# Reading an antibody interface on an ankyrin repeat protein

A tryptophan in a loop near the N terminus is the most distinctive residue of this site, with a broad aromatic face and a ring NH that can donate a hydrogen bond. The target is an ankyrin repeat domain-containing protein from Paenibacillus, possibly a single domain of it, and the binder is an antibody Fv. All structures and binding effects described here come from computation, not experiment.

Target sequence: MCWGWTALHQAVDLSIDGTLQTGGSPGEEPVDILEYLLDRGADVHITDSKGSSPIDVAMSYKSEKIVQFLQEYRPVQPD

Starting design: VH: EVQLLESGGGLVQPGGSLRLSCAASGFDIGFLGMSWVRQAPGKGLELVSDIDTYGDIVATYYSDSVKDRFTISRDDSKNTLYLQMNSLRAEDTAVYYCTVELRPARRYWGQGTLVTVSS VL: DIQLTQSPSSLSASVGDRVTITCRASQSVIYDGYNELHWYQQKPGKAPKLLIYRASNLYSGVPSRFSGSGSGTDFTLTISSLQPEDFATYYCQHDYSYPFTFGGGTKVEIK

In silico complex, binder last:
């Protein structure tokens, strides 16, 4: 019921589950919405009400692409 | 592959006890919301019990018809959900389904296990 | 408790027919911008299968002839062209609050 999902949790889920729903393969998950949110300060480690982070959601799907993307992402700094 | 496999159903006399098990595979049950839902023969679906986690707090729900007779629990080391059913009554006769909310709003169901309470 | 009232309780239809089933909640089931109202299909002797979650999202592997619509208290499941494998009982379910409740079901039978 109450999961406490952030926008990043939701975007990770949509990217991976949307790929599965359309018959896509591992490695085809889009990252554009993830990148948009991360550039605006979304936190890859913030946990939901069950202790799951956006990275944990990707891990539970076994999406190597999205896990690696979230782990390696470096936000663009103004300075 | 995600699977929930219920076991422990069977024929029992009124006043008896059974313990249902739900073995999960393909995911770690962890702190996910899990439930028991039953369906009496020819009837609709009824939530029996639920266990969920909010931070450090584990919350349980029991329907009024089973309060103080049934106990939901889980064992993380065995990746298994349980329902201890005591003081069974004829109206408890149903197929009992194990469920998990693996993703928000996306609930997975086991195949069910039949419990028959009859003299 | 939130009551879910399904209509009709049963219907008879032919292969190829458009089928519409409604579900009315006794109060709004919107949480955090999402309609927490879901649709299931159940065949005799089998567990319920998720078709539609959060009113309108098609679950993975469910044929596109199934669709969901509605918001707040009034929801509709539509089968655009009924197939032989679609003869089953359909339930709406909410998990907005405890207890989760199910509609009474709609049995779809062959005419």
């Amino acid at each position: 019921m109450c999961w406490g999902w952030t926008a990043l949790h939701q975007a990770v889920d949509l990217s991976i589950d949307g790929t599965l729903q359309t018959g896509g393969s591992p490695g085809e998950e889009p990252v554009d919405i993830l990148e948009y949110l991360l550039d605006r300060g979304a936190d890859v480690h913030i946990t939901d009400s069950k202790g799951s982070s956006p990275i944990d959601v990707a891990m539970s799907y076994k999406s190597e692409k999205i896990v690696q993307f979230l782990q390696e992402y470096r936000p663009v700094q103004p300075d | 592959e995600v699977q929930l496999l219920e076991s422990g159903g069977g024929l029992v006399q009124p006043g008896g006890s059974l313990r249902l098990s739900c073995a999960a595979s393909g995911f770690d049950i962890g702190f996910l919301g899990m439930s028991w839902v039953r369906q009496a023969p020819g009837k609709g679906l009824e939530l029996v019990s639920d266990i969920d986690t909010y931070g450090d707090i584990v919350a349980t729900y029991y329907s009024d018809s089973v309060k103080d007779r049934f106990t939901i629990s889980r064992d993380d080391s065995k990746n298994t959900l349980y329902l201890q059913m005591n003081s069974l009554r004829a109206e408890d006769t149903a197929v009992y389904y194990c469920t998990v909310e693996l993703r928000p709003a996306r609930r997975y169901w086991g195949q069910g296990t039949l419990v028959t309470v009859s003299s | 408790d939130i009551q879910l009232t399904q209509s009709p309780s049963s219907l008879s239809a032919s292969v190829g027919d458009r089928v519409t089933i409604t579900c009315r909640a006794s109060q709004s089931v919107i949480y955090d911008g999402y309609n927490e109202l879901h649709w299931y299909q159940q065949k005799p002797g089998k567990a319920p299968k998720l078709l539609i979650y959060r009113a309108s999202n098609l679950y993975s592997g469910v044929p596109s002839r199934f669709s969901g619509s509605g918001s707040g208290t009034d929801f509709t499941l539509t089968i655009s062209s009924l197939q032989p494998e679609d003869f089953a009982t359909y339930y709406c379910q909410h998990d907005y609050s405890y207890p989760f409740t199910f509609g009474g079901g709609t049995k779809v039978e062959i005419k």

The prefixes H: and L: mark the binder's heavy and light chains, and target residues have no prefix. Numbering is sequential along each chain and follows no antibody scheme.

At the start, H:Leu32, H:Glu101 and H:Pro104 surround the tryptophan, Trp3. H:Asp52 forms a salt bridge with Lys50, H:Arg106 pairs with Asp13 and Asp17, and H:Arg103 reaches Ser60 and Tyr61. The light chain meets Met1, Cys2 and Gln21. Each mutant is built on and compared with the reference, meaning the best design so far.

## The heavy chain at the Ser49–Lys50 loop

The first mutant is H:F31R/H:Y54N, and its predicted effect is positive. H:Phe31 only grazes Lys50, whereas arginine lies against it. H:Asn54 gives up the tyrosine's packing against Cys2 and just brushes Cys2 and Ser49. Elsewhere, H:Arg103 gains a hydrogen bond to the Ser60 backbone. A closer fit at Lys50 may help, but neither replacement can take sole credit. Both enter the reference.

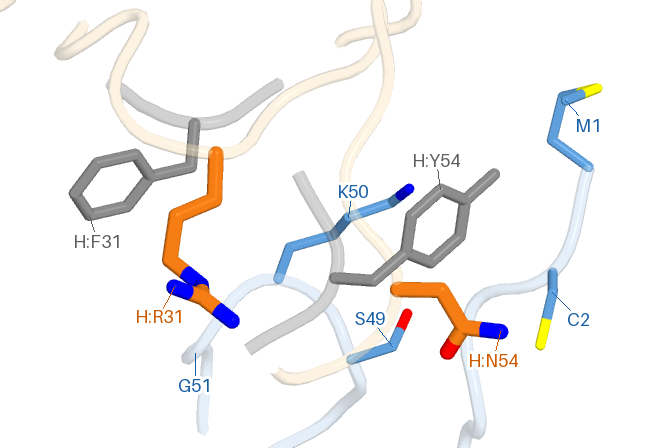
H:F31R and H:Y54N near Cys2, Ser49 and Lys50, with old side chains in gray, new ones in orange and target residues in blue. Each close-up shows one of several predicted models, with close polar atoms joined by dashes; the description keeps to bonds found in a majority of the models.

With H:T53I, the modelled interaction gets stronger. Threonine and isoleucine both bond to Lys50 through their own backbone, so the gains lie nearby: the H:Arg31 backbone now hydrogen-bonds to Lys50, and H:Asn54 to Ser49. Isoleucine may settle the loop so that these neighbours line up better. It is carried forward.

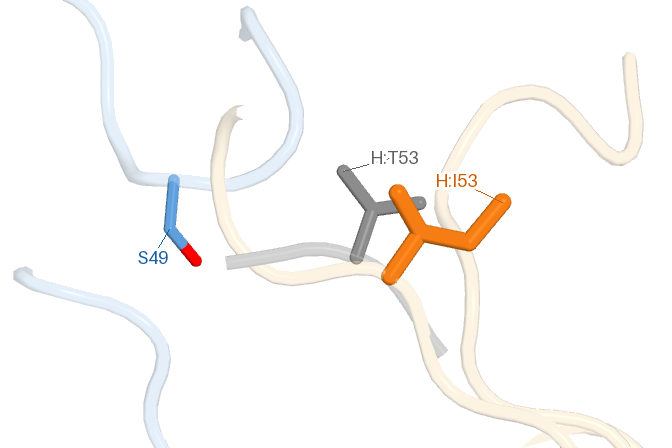
H:T53I with the target's Ser49.

H:I53H/H:R107Q/L:L58K is predicted to bind far more weakly. In the reference, the backbones of H:Ile53 and L:Leu58 bond to Lys50 and Gln21 respectively, and H:Arg107 has no lasting target contact. The mutant cannot be placed reliably on the target, so its contacts offer no explanation. The reference stands.

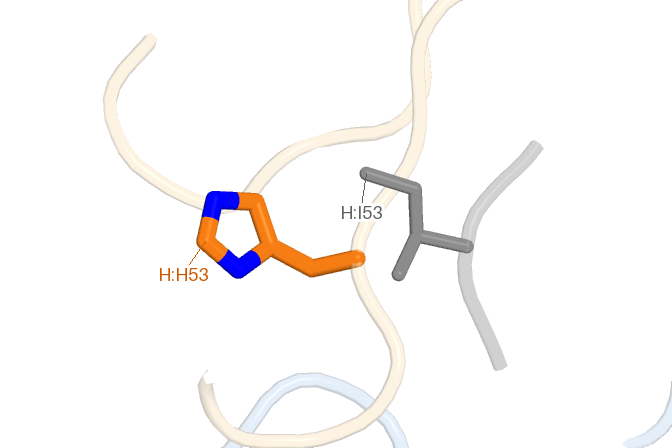
H:I53H, with no target residue near enough to draw.

## Around Trp3 and the neighbouring helices

For H:R31L/H:L32K/H:G55L/H:R103K, the predicted effect is strongly negative. H:Leu31 keeps the contacts with Lys50, and H:Leu55 adds packing against Ser49. However, H:Lys32 loses the leucine's hold on Trp3 and Lys50, while H:Lys103 stays against Tyr61 but no longer bonds to Ser60. Lysine is probably too polar for the first site and lacks arginine's spread of hydrogen-bond donors for the second. None of these replacements is kept.

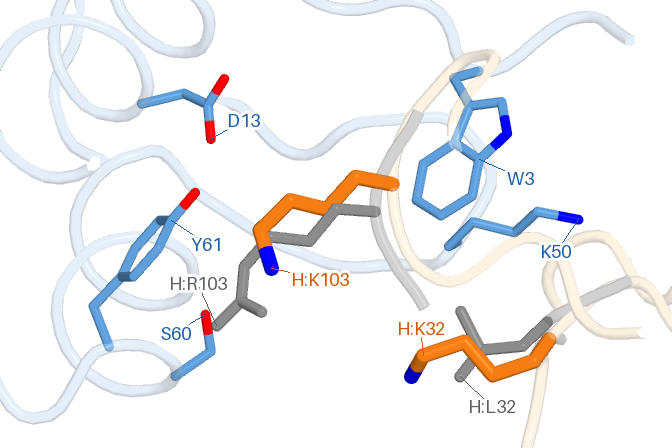
H:R103K and H:L32K with Trp3, Lys50, Ser60 and Tyr61.

H:G33Y alone makes the modelled interaction much weaker. Glycine here makes only faint contact with Lys50. Tyrosine reaches Met1, but the adjacent H:Leu32 comes away from Trp3. The ring seems to disturb a contact worth more than the one it adds, and glycine stays.

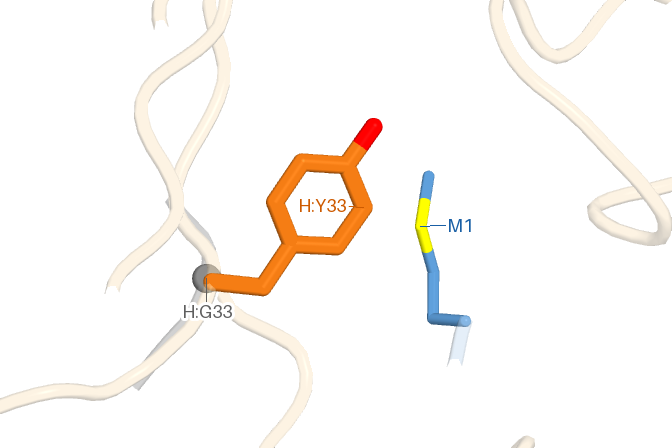
H:G33Y with the target's Met1.

Next comes H:R31K/H:E101M/L:Y53N, which is predicted to bind much more weakly and is set aside. H:Lys31 preserves the contacts with Lys50. H:Met101 still rests against Trp3 but loses the hydrogen bond, for which a carboxylate is a far better acceptor. L:Asn53 loses the tyrosine's bond to Asp17, and the L:Leu58 backbone releases Gln21. These polar losses plausibly outweigh a new contact between H:Arg103 and Trp5.

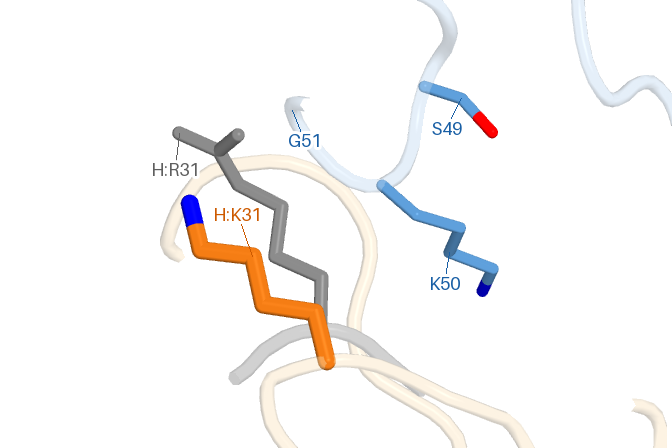
H:R31K beside Ser49, Lys50 and Gly51.

H:L32E/H:D50F/H:R103E/H:R106F has a large negative predicted effect and is discarded. No dependable bound arrangement emerges, so only the old contacts can guide us. H:Asp50 has no stable target partner, but the other replacements remove the leucine on Trp3, the arginine at Ser60 and the arginine paired with Asp13 and Asp17. Making CDR-H3 more negative beside an acidic helix is a likely liability.

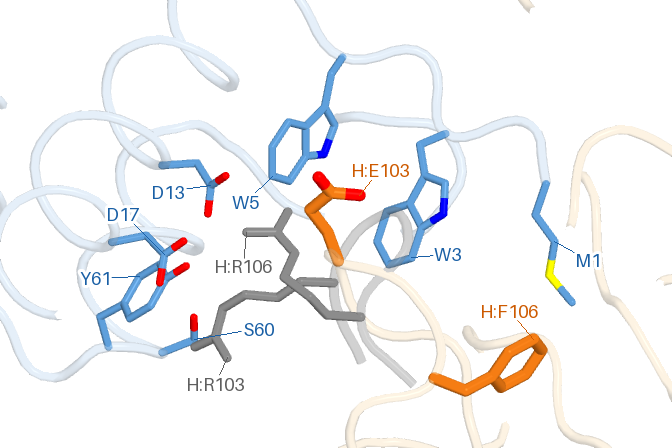
H:R103E and H:R106F, laid onto the reference pose, with Asp13, Asp17, Ser60 and Tyr61.

The modelled interaction of H:R103I/L:L58R/L:S60D is far weaker, and its position on the target is uncertain. An isoleucine side chain cannot supply the hydrogen bonds of H:Arg103. L:Ser60 sits at the edge of Asp17, Leu20 and Gln21, where aspartate could meet charge repulsion, and replacing L:Leu58 might disturb its backbone bond to Gln21. These possibilities cannot be separated, and the reference is unchanged.

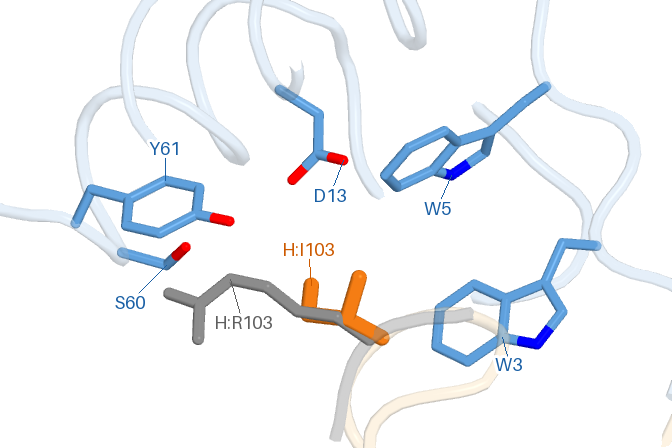
H:R103I, superimposed on the reference pose, with Trp3, Trp5, Ser60 and Tyr61.

## The Lys50 loop and the Gln10 edge

With H:L32F/L:Y34N, the predicted effect is strongly negative. Phenylalanine contacts Trp3 and Lys50 as leucine does, yet the H:Arg31 backbone loses its bond to Lys50, and H:Asn54 its bond to Ser49. The larger ring may push these neighbours out of line. The short L:Asn34 also loses the tyrosine's hydrogen bond to Gln10, so either replacement could contribute. Neither is retained.

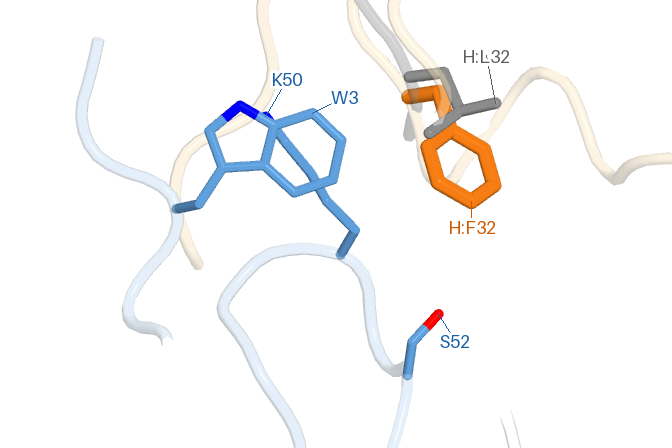
H:L32F with Trp3, Lys50 and Ser52.

H:R31F/H:N54Y/H:R103F is predicted to bind far more weakly and is dropped. It yields no trustworthy complex. The first two replacements restore the starting residues at positions that now bond to Lys50 and Ser49. Phenylalanine at H:103 could in principle lie against Tyr61, but its ring cannot reproduce arginine's bonds to Ser60.

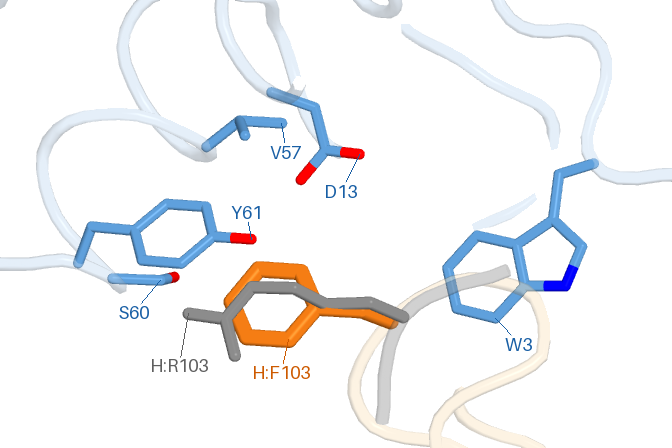
H:R103F with Trp3, Asp13, Val57, Ser60 and Tyr61.

H:G55Y/L:Y34R/L:Y96F is predicted to bind more tightly. H:Tyr55 keeps glycine's backbone-to-backbone hydrogen bond with Ser49 and adds packing against that residue. L:Arg34 maintains the bond to Gln10, and neither residue at L:96 steadily touches the target. H:Arg31 also gains a bond to the Lys50 backbone. Covering Ser49 may be useful, with leucine's similar contact earlier masked by the accompanying replacements, though no mutant isolates this. All three replacements join the reference.

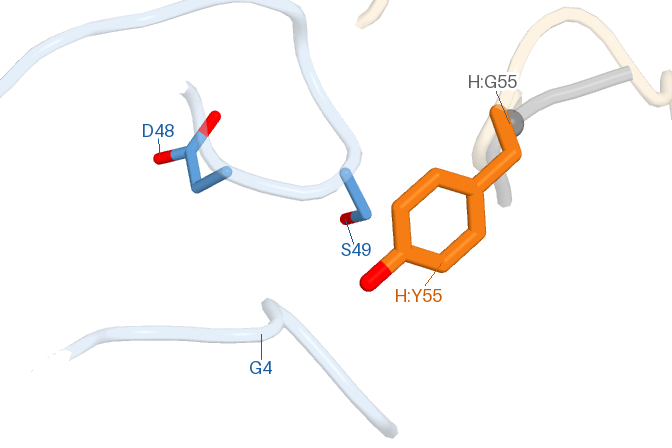
H:G55Y beside Gly4, Asp48 and Ser49.

Under H:R31F/H:I53P/H:P104V, the modelled interaction gets much weaker, and the Fv finds no reliable placement. Phenylalanine lacks the donors that H:Arg31 offers to Lys50. Proline removes the backbone NH at H:53, whose main chain bonds to that same lysine. Valine replaces the rigid ring that fits against Trp3 and Trp5. Any of these could be costly, and the reference holds.

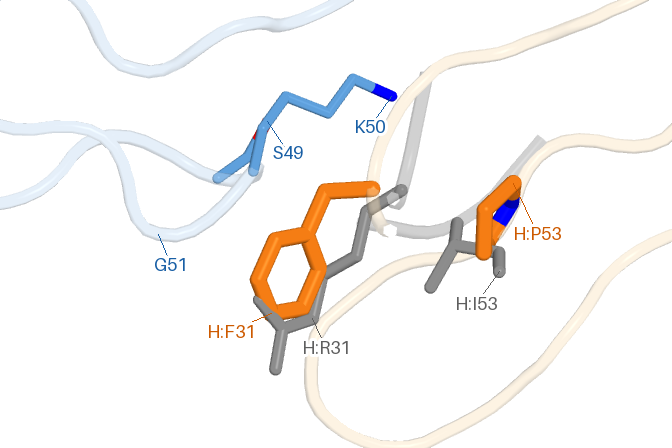
H:R31F and H:I53P, laid onto the reference pose, with Ser49, Lys50 and Gly51.

The predicted effect of H:I53E/H:Y55K/L:Y59Q is strongly negative, so it is not adopted. Both heavy-chain positions keep their backbone bonds, but H:Lys55 loses the packing against Ser49, and L:Gln59 loses a marginal contact with Gln21. The bonds from H:Arg31 to the Lys50 backbone and from H:Arg103 to the Ser60 backbone also disappear. Side chains apparently matter even where the main chain makes the hydrogen bond.

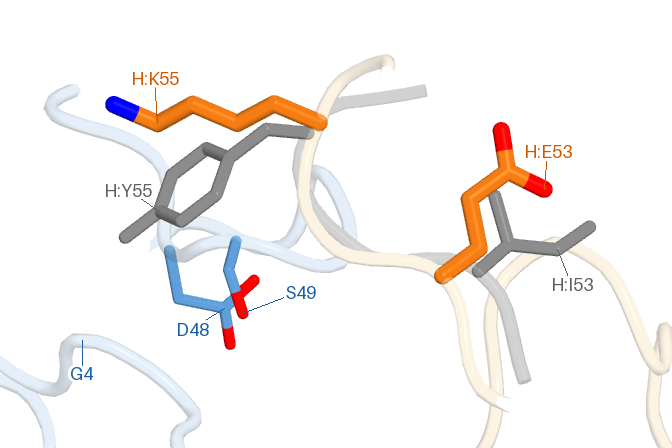
H:Y55K and H:I53E with Gly4, Asp48 and Ser49.

## CDR-H3 and the light-chain rim

H:R103G/H:R106L is predicted to bind much more weakly and is rejected. H:Gly103 abandons Ser60 and Tyr61 and merely skims Cys2 and Trp5. H:Leu106 loses the salt bridges to Asp13 and Asp17 and a hydrogen bond to Tyr61. The Fv shifts, bringing H:Asp28 to Ser60, and H:Asp52 and H:Glu101 to Met1. Meanwhile Trp3 loses its packing with H:Leu32 and its bond with H:Glu101, and the H:Arg31 backbone leaves Lys50. Together, the two arginines appear to set the binder's orientation.

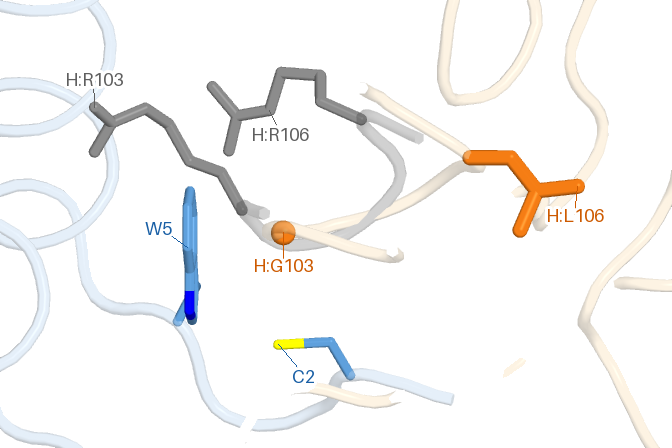
H:R103G and H:R106L with Cys2 and Trp5, the reference binder laid onto the mutant's pose.

For H:L102I, the predicted effect is roughly neutral. Both isomers only graze Trp3, which may be why the branching matters little. H:Arg106 loses its bond to Tyr61 without evident cost. The reference keeps leucine.

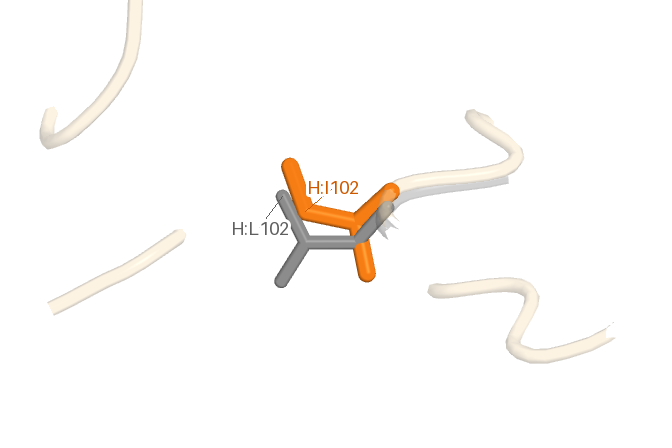
H:L102I, with no target residue within drawing distance.

With L:Y31S/L:S60V/L:D95T/L:S97E, the modelled interaction gets stronger. L:Val60 turns serine's glancing contacts into packing against Leu20, a good match of nonpolar side chains. The other changes are losses: L:Ser31 no longer reaches Cys2, L:Thr95 and L:Glu97 lose faint contacts with Met1, L:Phe100 leaves Met1, and L:Arg34 stops bonding to Gln10. Valine is a plausible contributor, but it is not tested alone. All four replacements are carried forward.

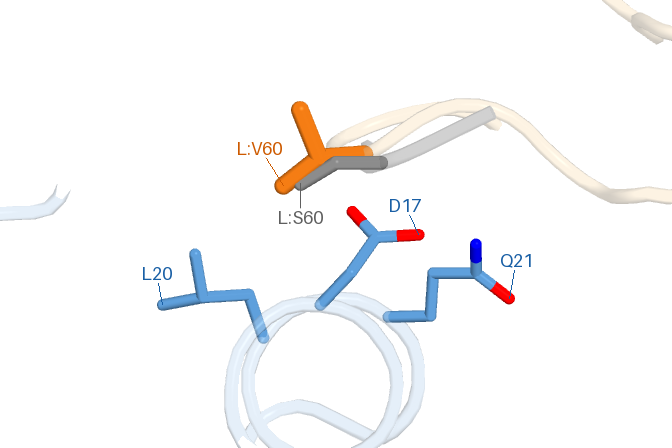
L:S60V with Asp17, Leu20 and Gln21.

## The whole interface

This last mutant is the best design overall. Its interface is modelled with confidence, and it is predicted to bind far more tightly than the start. It carries H:F31R/H:T53I/H:Y54N/H:G55Y and L:Y31S/L:Y34R/L:S60V/L:D95T/L:Y96F/L:S97E.

Final design: VH: EVQLLESGGGLVQPGGSLRLSCAASGFDIGRLGMSWVRQAPGKGLELVSDIDINYDIVATYYSDSVKDRFTISRDDSKNTLYLQMNSLRAEDTAVYYCTVELRPARRYWGQGTLVTVSS VL: DIQLTQSPSSLSASVGDRVTITCRASQSVISDGRNELHWYQQKPGKAPKLLIYRASNLYVGVPSRFSGSGSGTDFTLTISSLQPEDFATYYCQHTFEYPFTFGGGTKVEIK

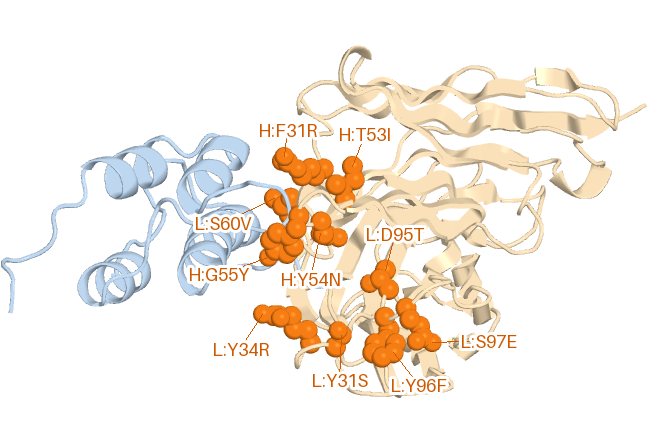
The final complex, with the target in pale blue, the binder in pale orange and side chains that differ from the start as orange spheres.

Around Trp3, the predictions favor a close nonpolar fit from H:Leu32 and H:Pro104, a hydrogen-bond acceptor at H:Glu101, and the small H:Gly33. Along the helices they favor arginines, at H:103 for Ser60 and Tyr61 and at H:106 for Asp13 and Asp17.

At the Ser49–Lys50 loop, the favored combination is the long, hydrogen-bonding H:Arg31, acidic H:Asp52, branched nonpolar H:Ile53, small polar H:Asn54 and aromatic H:Tyr55. On the light chain, it is L:Tyr53 bonding to Asp17, the L:Leu58 backbone bonding to Gln21, and a small hydrophobic side chain at L:60 against Leu20. Light-chain contacts with Met1, Cys2 and Gln10 appear dispensable.

Most replacements arrive in groups, so these preferences are largely inferences. Within that limit, the predictions argue against a bulky ring at H:33, a charge at H:32, removal of the arginines at H:103 and H:106, and any new contact that comes at the expense of the fit around Trp3 or Lys50.